Antibody Fv variants against the toxin RelE

The target was the addiction module toxin RelE from Enterobacterales.

Target sequence: MPELEWKRKADKQLSQIPEPYRSMIRDRIRELRNWPDVEHLVIEKLTDDKEQRRKLVVGNYRVLWKIVKGQPVVIEILEVLRRTSKTYSKR

Starting Fv, with each chain numbered sequentially: VH: QVQLVQSGAEVKKPGASVKVSCKASGYTFTDYFIHWVRQAPGQGLEWMGRIELELEIPKYAPRLQDRVTMTRDTSTSTVYMELSSLRSEDTAVYYCARFNWGGRPGLDVWGQGTTVTVSS VL: DVVMTQSPLSLPVTLGQPASISCKSSQSILEGEGDSGLNWFQQRPGQSPRRLIYKVSSRDSGVPDRFSGSGSGTDFTLKISRVEAEDVGVYYCMQSYQIPFTFGQGTRLEIK

A model of the two together, with the target as the first chain:
Amino acid sequence: MPELEWKRKADKQLSQIPEPYRSMIRDRIRELRNWPDVEHLVIEKLTDDKEQRRKLVVGNYRVLWKIVKGQPVVIEILEVLRRTSKTYSKR
Amino acid sequence: QVQLVQSGAEVKKPGASVKVSCKASGYTFTDYFIHWVRQAPGQGLEWMGRIELELEIPKYAPRLQDRVTMTRDTSTSTVYMELSSLRSEDTAVYYCARFNWGGRPGLDVWGQGTTVTVSS
Amino acid sequence: DVVMTQSPLSLPVTLGQPASISCKSSQSILEGEGDSGLNWFQQRPGQSPRRLIYKVSSRDSGVPDRFSGSGSGTDFTLKISRVEAEDVGVYYCMQSYQIPFTFGQGTRLEIK
Repeated sequence: MPELEWKRKADKQLSQIPEPYRSMIRDRIRELRNWPDVEHLVIEKLTDDKEQRRKLVVGNYRVLWKIVKGQPVVIEILEVLRRTSKTYSKR
Repeated sequence: QVQLVQSGAEVKKPGASVKVSCKASGYTFTDYFIHWVRQAPGQGLEWMGRIELELEIPKYAPRLQDRVTMTRDTSTSTVYMELSSLRSEDTAVYYCARFNWGGRPGLDVWGQGTTVTVSS
Repeated sequence: DVVMTQSPLSLPVTLGQPASISCKSSQSILEGEGDSGLNWFQQRPGQSPRRLIYKVSSRDSGVPDRFSGSGSGTDFTLKISRVEAEDVGVYYCMQSYQIPFTFGQGTRLEIK
């Protein structure tokens, strides 16, 4: 069972998110400890990322995380960011 | 282009083993899980198991757990499914499929299938 | 295990007419962000399964708009607004909410 390791940046970013979203995000992140039994989670890949980083989708928020091989296996929580809206500038 | 290409058809005797390969291309191999699904002649789809590819962590259907092994080779972007102690009821088409995590979750890309025939 | 039950198992349809296939799960397959665990597949004769629908109602790339999915919780439906000859095949629902993934029994669609 992987251990969760919160980077200081991610911890600070999460603390700045208002409830109920903060608790929802935290609970979803804790489910990553069930890796790889997480097929019900929404996970996006980072395009062409050599660090093998992943995004966990929670509503309008994205959690940047990665797996670090070792003993124990560690899941690092790197960032918690709100999705930026993209507006088409042309048709 | 995302693609899964499987090894060719196999004919086996009862009691033998078969090892089917599934080569992935067009995406980062370890970003996704690979699932195996089989279909006996005239029958529906049966989930056999899946493998997480970064840590090489398989999970198998309970009915098959004693006889199935899934492995991967990251250098060739290939997943293997080995079924041992073959029986006539193992005659089926074996599919590999990619589990997508992103905005289109589920088994989004399927291999072409590998026919395994078990006959005396 | 989550049991997926399809009905009907055999569906003869006249060309140009609508078709509807039911899929019921033995337990709720909702995820916290919505119903993302329900897929529909089409298997034409002699071919691999092809995904039609993901997340209950979203069409996969290249799937004609005559195919639509709906439902929530335990009750799901695939509809074809006007059946064409190329739609002949077997249709499966699948839940990916939890391991083991489970499929419905399949619905064989035939032209009358």

All structures and shifts in binding described here were computed predictions, not measurements.

1. The first mutant was heavy F33M. Predicted affinity for the target was maintained. In CDR-H1, Phe33 had rested against target Trp35 and Pro36, whereas the more flexible methionine lay against target Glu39. Light Ile99 lost its own contact with that glutamate. The trade appeared roughly even, and the starting Fv remained the working design.

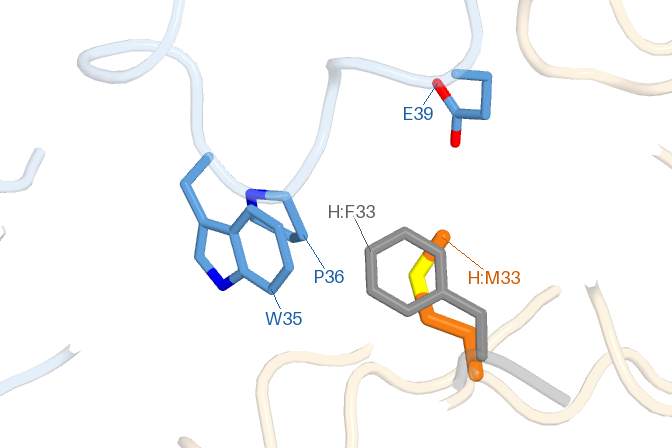
Heavy F33M near target Trp35, Pro36 and Glu39, with the old side chain gray, the new one orange and target residues blue. Each close-up shows one of several predicted models, with close polar atoms joined by dashes; some don't hold up in repeat predictions, and the text doesn't count them.

2. For heavy F33N/F99K, the modelled interface was likely on a par with that of the working design. Asn33 made no consistent target contact. In CDR-H3, Lys99 replaced ring packing against target Glu39 with a salt bridge, but heavy Arg50 lost its bridge to the same residue. One charge pair may simply have displaced another. Neither change was kept.

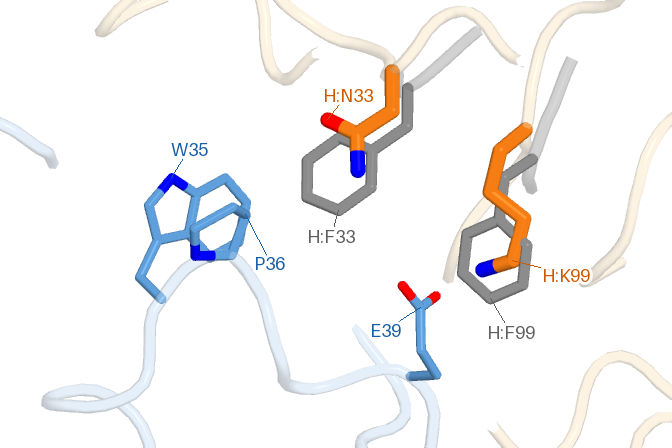
Heavy F33N/F99K with target Trp35, Pro36 and Glu39.

3. The verdict on heavy D31P was that predicted binding worsened. Asp31 in CDR-H1 had sat against target Lys45, and the mutant could not be placed reliably on the target. Proline removes a negative charge near that lysine and restricts the backbone, either of which could have hurt. Asp31 stayed.

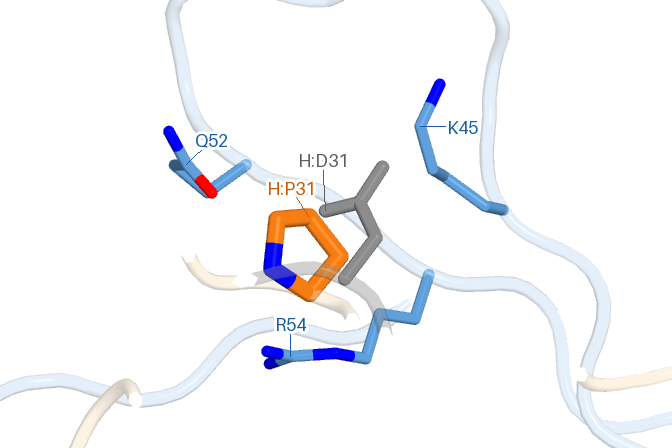
Heavy D31P with target Lys45, Gln52 and Arg54.

4. Next came light Y97N. Predicted affinity held about level. Both tyrosine and asparagine at this CDR-L3 position only grazed target His40, so there was probably little to lose. Heavy Tyr32 also came away from target Lys45 at no apparent cost. The change was not carried forward.

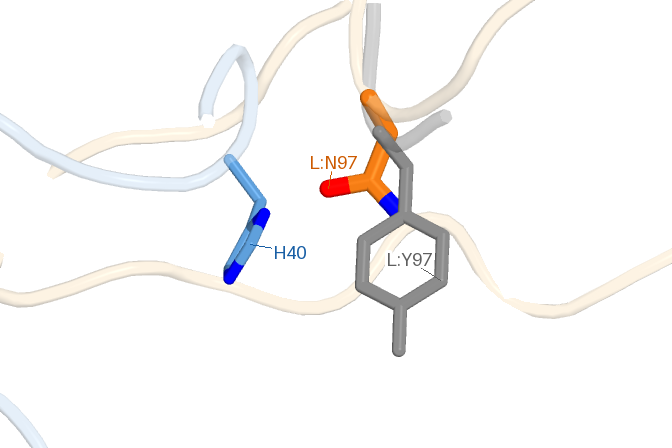
Light Y97N with target His40.

5. With heavy F33S, the computed interface was likely as good as the working design's. The small serine gave up the ring's packing against target Trp35 and Pro36 and found no lasting partner. Together with the methionine and asparagine mutants, this suggested that position 33 did not need an aromatic ring. The working design kept Phe33.

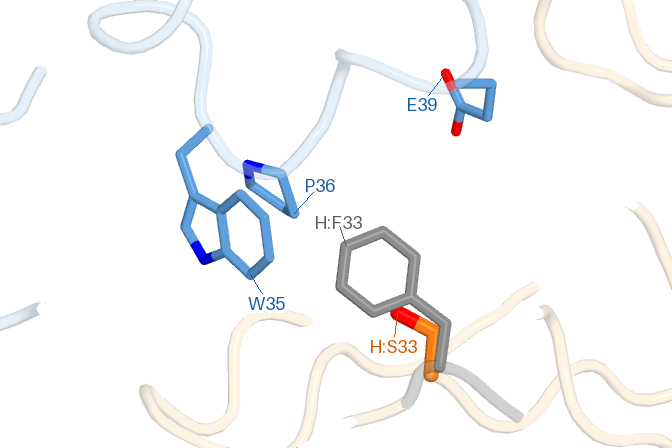
Heavy F33S with target Trp35, Pro36 and Glu39.

6. For heavy W101G, the verdict was improved predicted binding. Trp101 in CDR-H3 had leaned on target Trp35 and Ile43. Gly101 instead formed a backbone-to-backbone hydrogen bond with Ile43, the kind heavy Gly102 had made in the starting Fv, while heavy Tyr32 lost contact with target Lys45. Less bulk and more backbone freedom may have let the loop settle better against the target strand. This mutant became the working design.

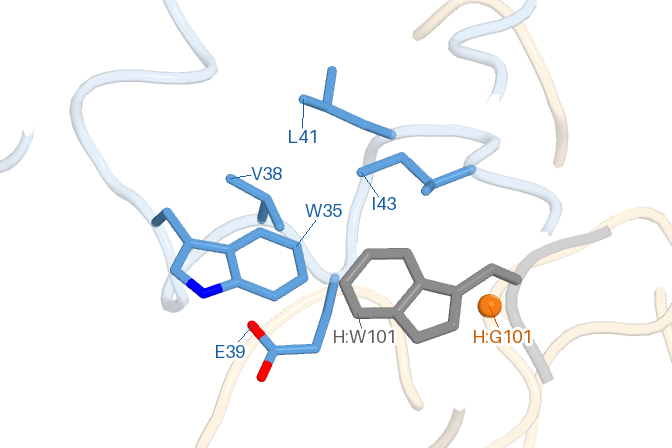
Heavy W101G with target Trp35, Val38, Glu39, Leu41 and Ile43.

7. Heavy E54N/light E33S followed. Predicted affinity worsened. In CDR-H2, Asn54 still hydrogen-bonded to target Lys69 but lacked the glutamate's salt bridge to target Arg54. In CDR-L1, Glu33 had touched target Val58 and hydrogen-bonded to the backbone of Gly59, whereas the shorter serine only brushed target Arg28. Either lost carboxylate could have been responsible, and both changes were dropped.

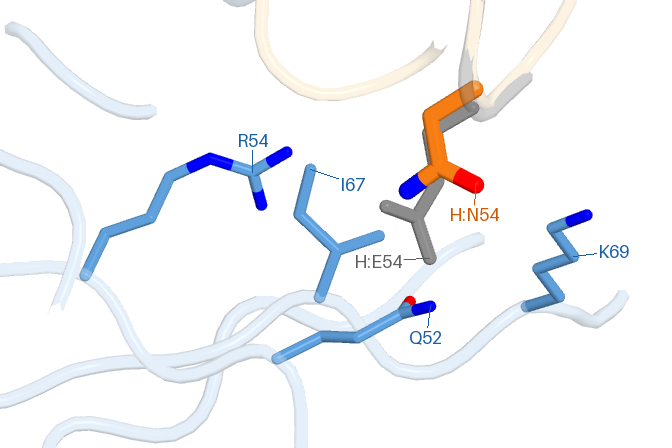
Heavy E54N with target Gln52, Arg54, Ile67 and Lys69.

8. For heavy T30L/light G37L, the modelled interface was likely better than that of the working design. Heavy position 30 in CDR-H1 stayed peripheral: threonine had skimmed target Gln52 and Arg54, and leucine skimmed only Arg54. In CDR-L1, Leu37 reached target His40 where glycine had made no regular contact, and light Glu31 gained packing against target Val42. The added light-chain packing was a plausible cause, but neither change was tested alone. Both entered the working design.

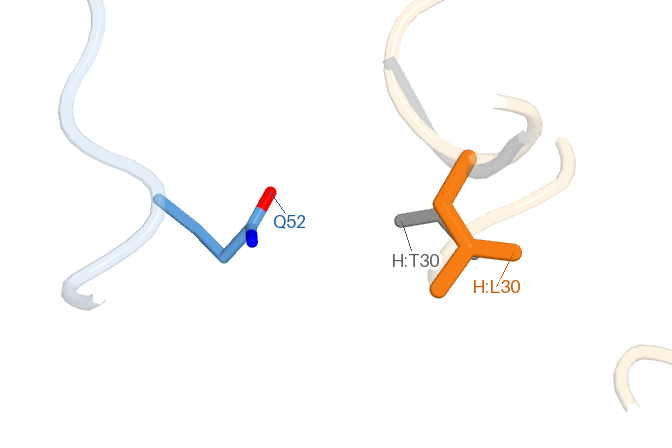
Heavy T30L with target Gln52.

9. The verdict on heavy F99I was that predicted binding worsened sharply. Phe99 had lain against target Glu39, and with isoleucine no dependable binding arrangement emerged. A beta-branched side chain may have fitted poorly at this point in CDR-H3. Loss of the ring alone was a weaker explanation, since lysine had been tolerated here, albeit alongside heavy F33N and in an earlier background. Phe99 was retained.

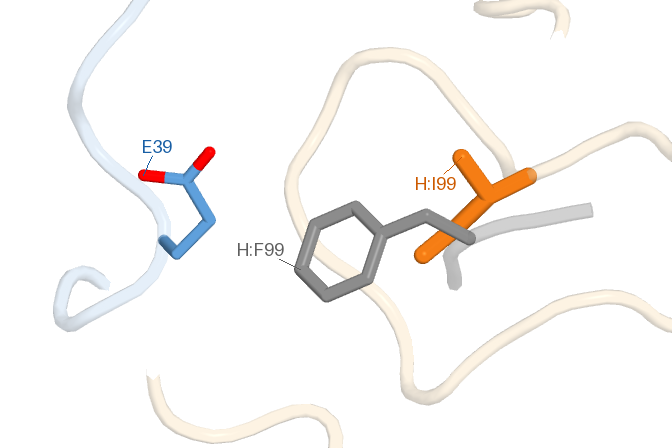
Heavy F99I with target Glu39.

10. The next mutant was heavy Y32W. Predicted affinity fell. In the working design, Tyr32 of CDR-H1 was back against target Lys45, while tryptophan made only a glancing contact with target Ile43. Light Glu31 also lost its packing against target Val42. The larger ring may have shifted how the Fv sat on the target, and the change was discarded.

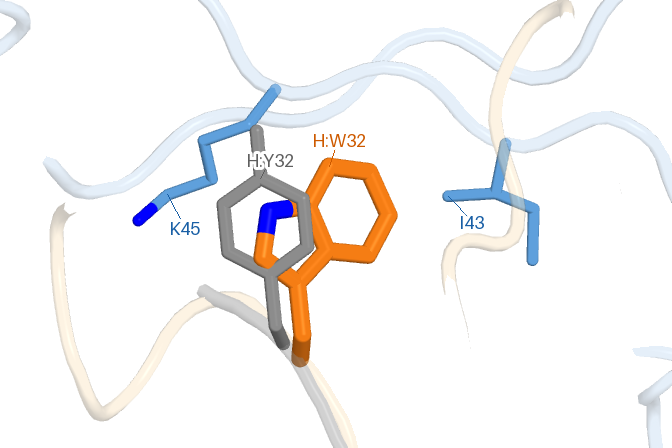
Heavy Y32W with target Ile43 and Lys45.

11. With light E31N, the computed interface was likely far better than the working design's. Glu31 in CDR-L1 had formed a salt bridge with target Arg28 and touched Val42. The shorter, neutral asparagine settled against target His40 and hydrogen-bonded to its backbone. Meanwhile, light Glu33 took over the Arg28 bridge and gained packing against target Val57 and Val58. An amide can donate a hydrogen bond where a carboxylate cannot, and removing one of two nearby acids may have freed the other to sit more favorably. This mutant became the working design.

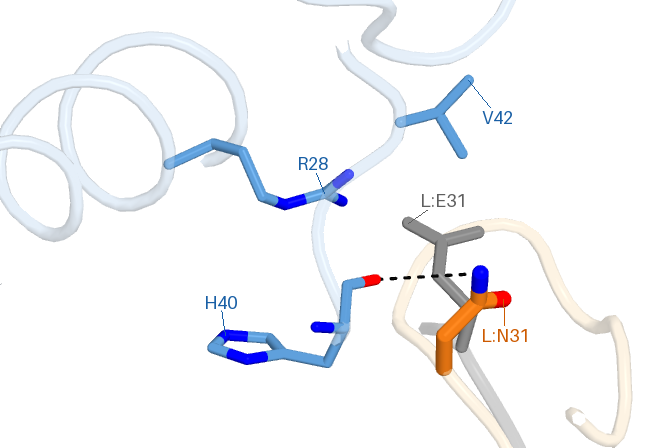
Light E31N with target Arg28, His40 and Val42.

12. For light I99T, the verdict was steady predicted binding. Threonine, beta-branched like isoleucine, preserved this CDR-L3 position's packing against target Glu39, which suggested that a smaller, more polar group could serve. Heavy Arg50 lost its hydrogen bond to the backbone of target Pro36 without an evident penalty. The working design kept Ile99.

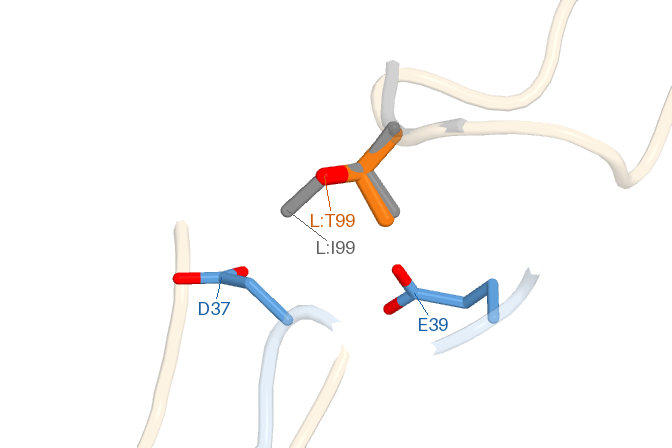
Light I99T with target Asp37 and Glu39.

13. Then came heavy E52W/light G32Q. Predicted affinity worsened. In CDR-H2, Trp52 kept the packing against target Trp35 and Pro36 and added Ile67, but lost the glutamate's hydrogen bond to Trp35. In CDR-L1, where glycine had hardly reached target Arg28, Gln32 lay against it and hydrogen-bonded to both it and target Glu31. Heavy Glu54 gained a salt bridge to target Lys45, and heavy Gly103 a backbone hydrogen bond to target Glu44. However, heavy Arg50 lost its packing and hydrogen bond with target Pro36, and heavy Glu54 left target Ile67. The indole may have crowded its neighbors, though the two changes could not be judged separately. Neither was kept.

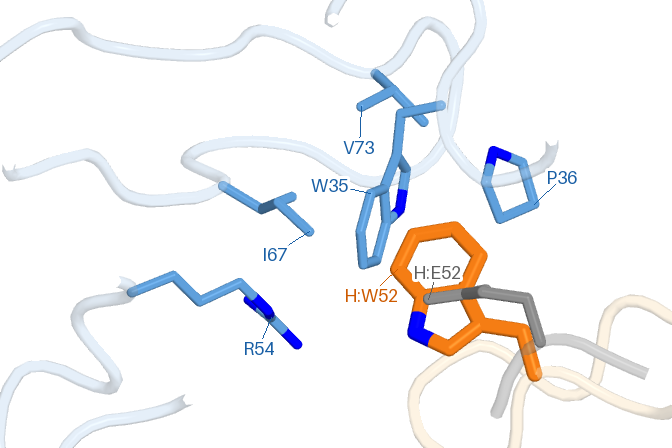
Heavy E52W with target Trp35, Pro36, Arg54, Ile67 and Val73.

14. For light E33W, the modelled interface was likely far worse than that of the working design. Glu33 had paired with target Arg28, lain along Val42, Val57 and Val58, and hydrogen-bonded to the backbone of Gly59. Tryptophan merely rested against Arg28. Light Asn31 also lost its hold on target His40, and light Tyr97 lost its backbone hydrogen bond to that residue. A bulky, uncharged ring apparently unsettled this whole patch, so Glu33 stayed.

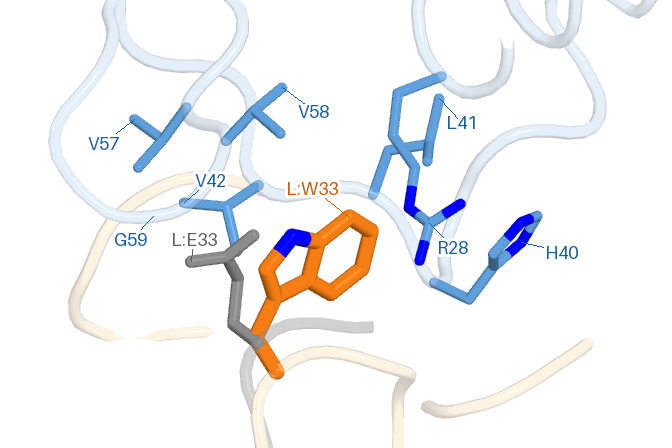
Light E33W with target Arg28, His40, Leu41, Val42, Val57, Val58 and Gly59.

15. The verdict on light S96G was that predicted binding held steady. With either residue, this CDR-L3 position made only marginal contact with target Glu39, so the hydroxyl probably contributed little. Heavy Leu30 gained a backbone hydrogen bond to target Arg54 without a clear benefit, and the change was not adopted.

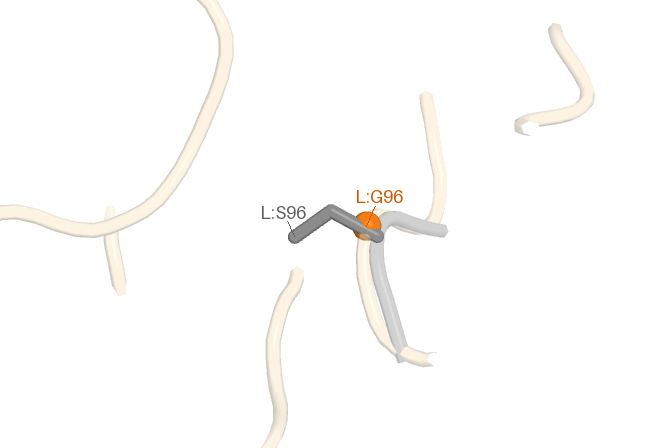
Light S96G, with no target residue near enough to be drawn.

The best design overall was mutant 11, which carried heavy T30L/W101G and light E31N/G37L. Its interface was modelled with confidence, and its predicted binding was far better than that of the starting Fv.

Final sequence: VH: QVQLVQSGAEVKKPGASVKVSCKASGYTFLDYFIHWVRQAPGQGLEWMGRIELELEIPKYAPRLQDRVTMTRDTSTSTVYMELSSLRSEDTAVYYCARFNGGGRPGLDVWGQGTTVTVSS VL: DVVMTQSPLSLPVTLGQPASISCKSSQSILNGEGDSLLNWFQQRPGQSPRRLIYKVSSRDSGVPDRFSGSGSGTDFTLKISRVEAEDVGVYYCMQSYQIPFTFGQGTRLEIK

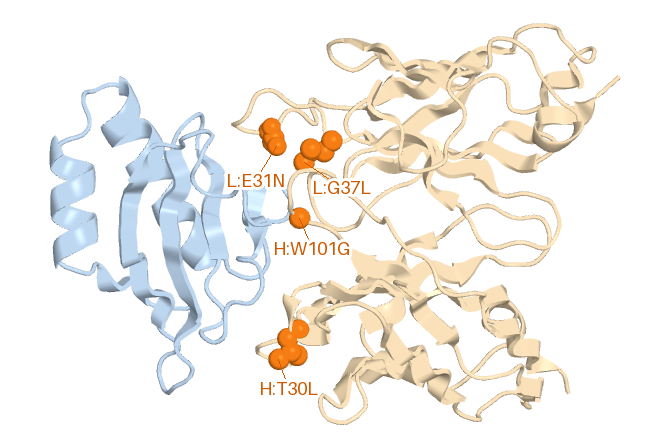
The whole final complex, with the target pale blue, the binder pale orange and side chains that differ from the start as orange spheres.

On the light chain, the predictions favored a small neutral amide at position 31, facing target His40, and a glutamate at 33 that could reach target Arg28 while lying along the nearby valines. Light Tyr97 supported this patch through its backbone and by packing against His40. On the heavy chain, they favored glycine at 101, bonded to the backbone of target Ile43, and keeping Phe99 against target Glu39. The leucines at heavy 30 and light 37 were favored only as a pair, and neither was a firm contact in the final model.

Charge pairing carried much of the remaining modelled interface: heavy Asp31 met target Lys45, heavy Glu54 met target Arg54, and heavy Arg50 and Lys59 faced the acidic loop holding target Asp37 and Glu39. Heavy Glu52 hydrogen-bonded to target Trp35, while heavy Leu55 and Ile57 supplied hydrophobic packing. Of these, positions 50, 55, 57 and 59 were never varied, and 52 and 54 changed only in double mutants.

Heavy 33 and light 96, 97 and 99 tolerated the replacements tried. The predictions argued against proline at heavy 31, isoleucine at heavy 99, and tryptophan at heavy 32, heavy 101, light 33 and possibly heavy 52. On this surface, they generally favored well-placed charges and backbone hydrogen bonds over larger rings.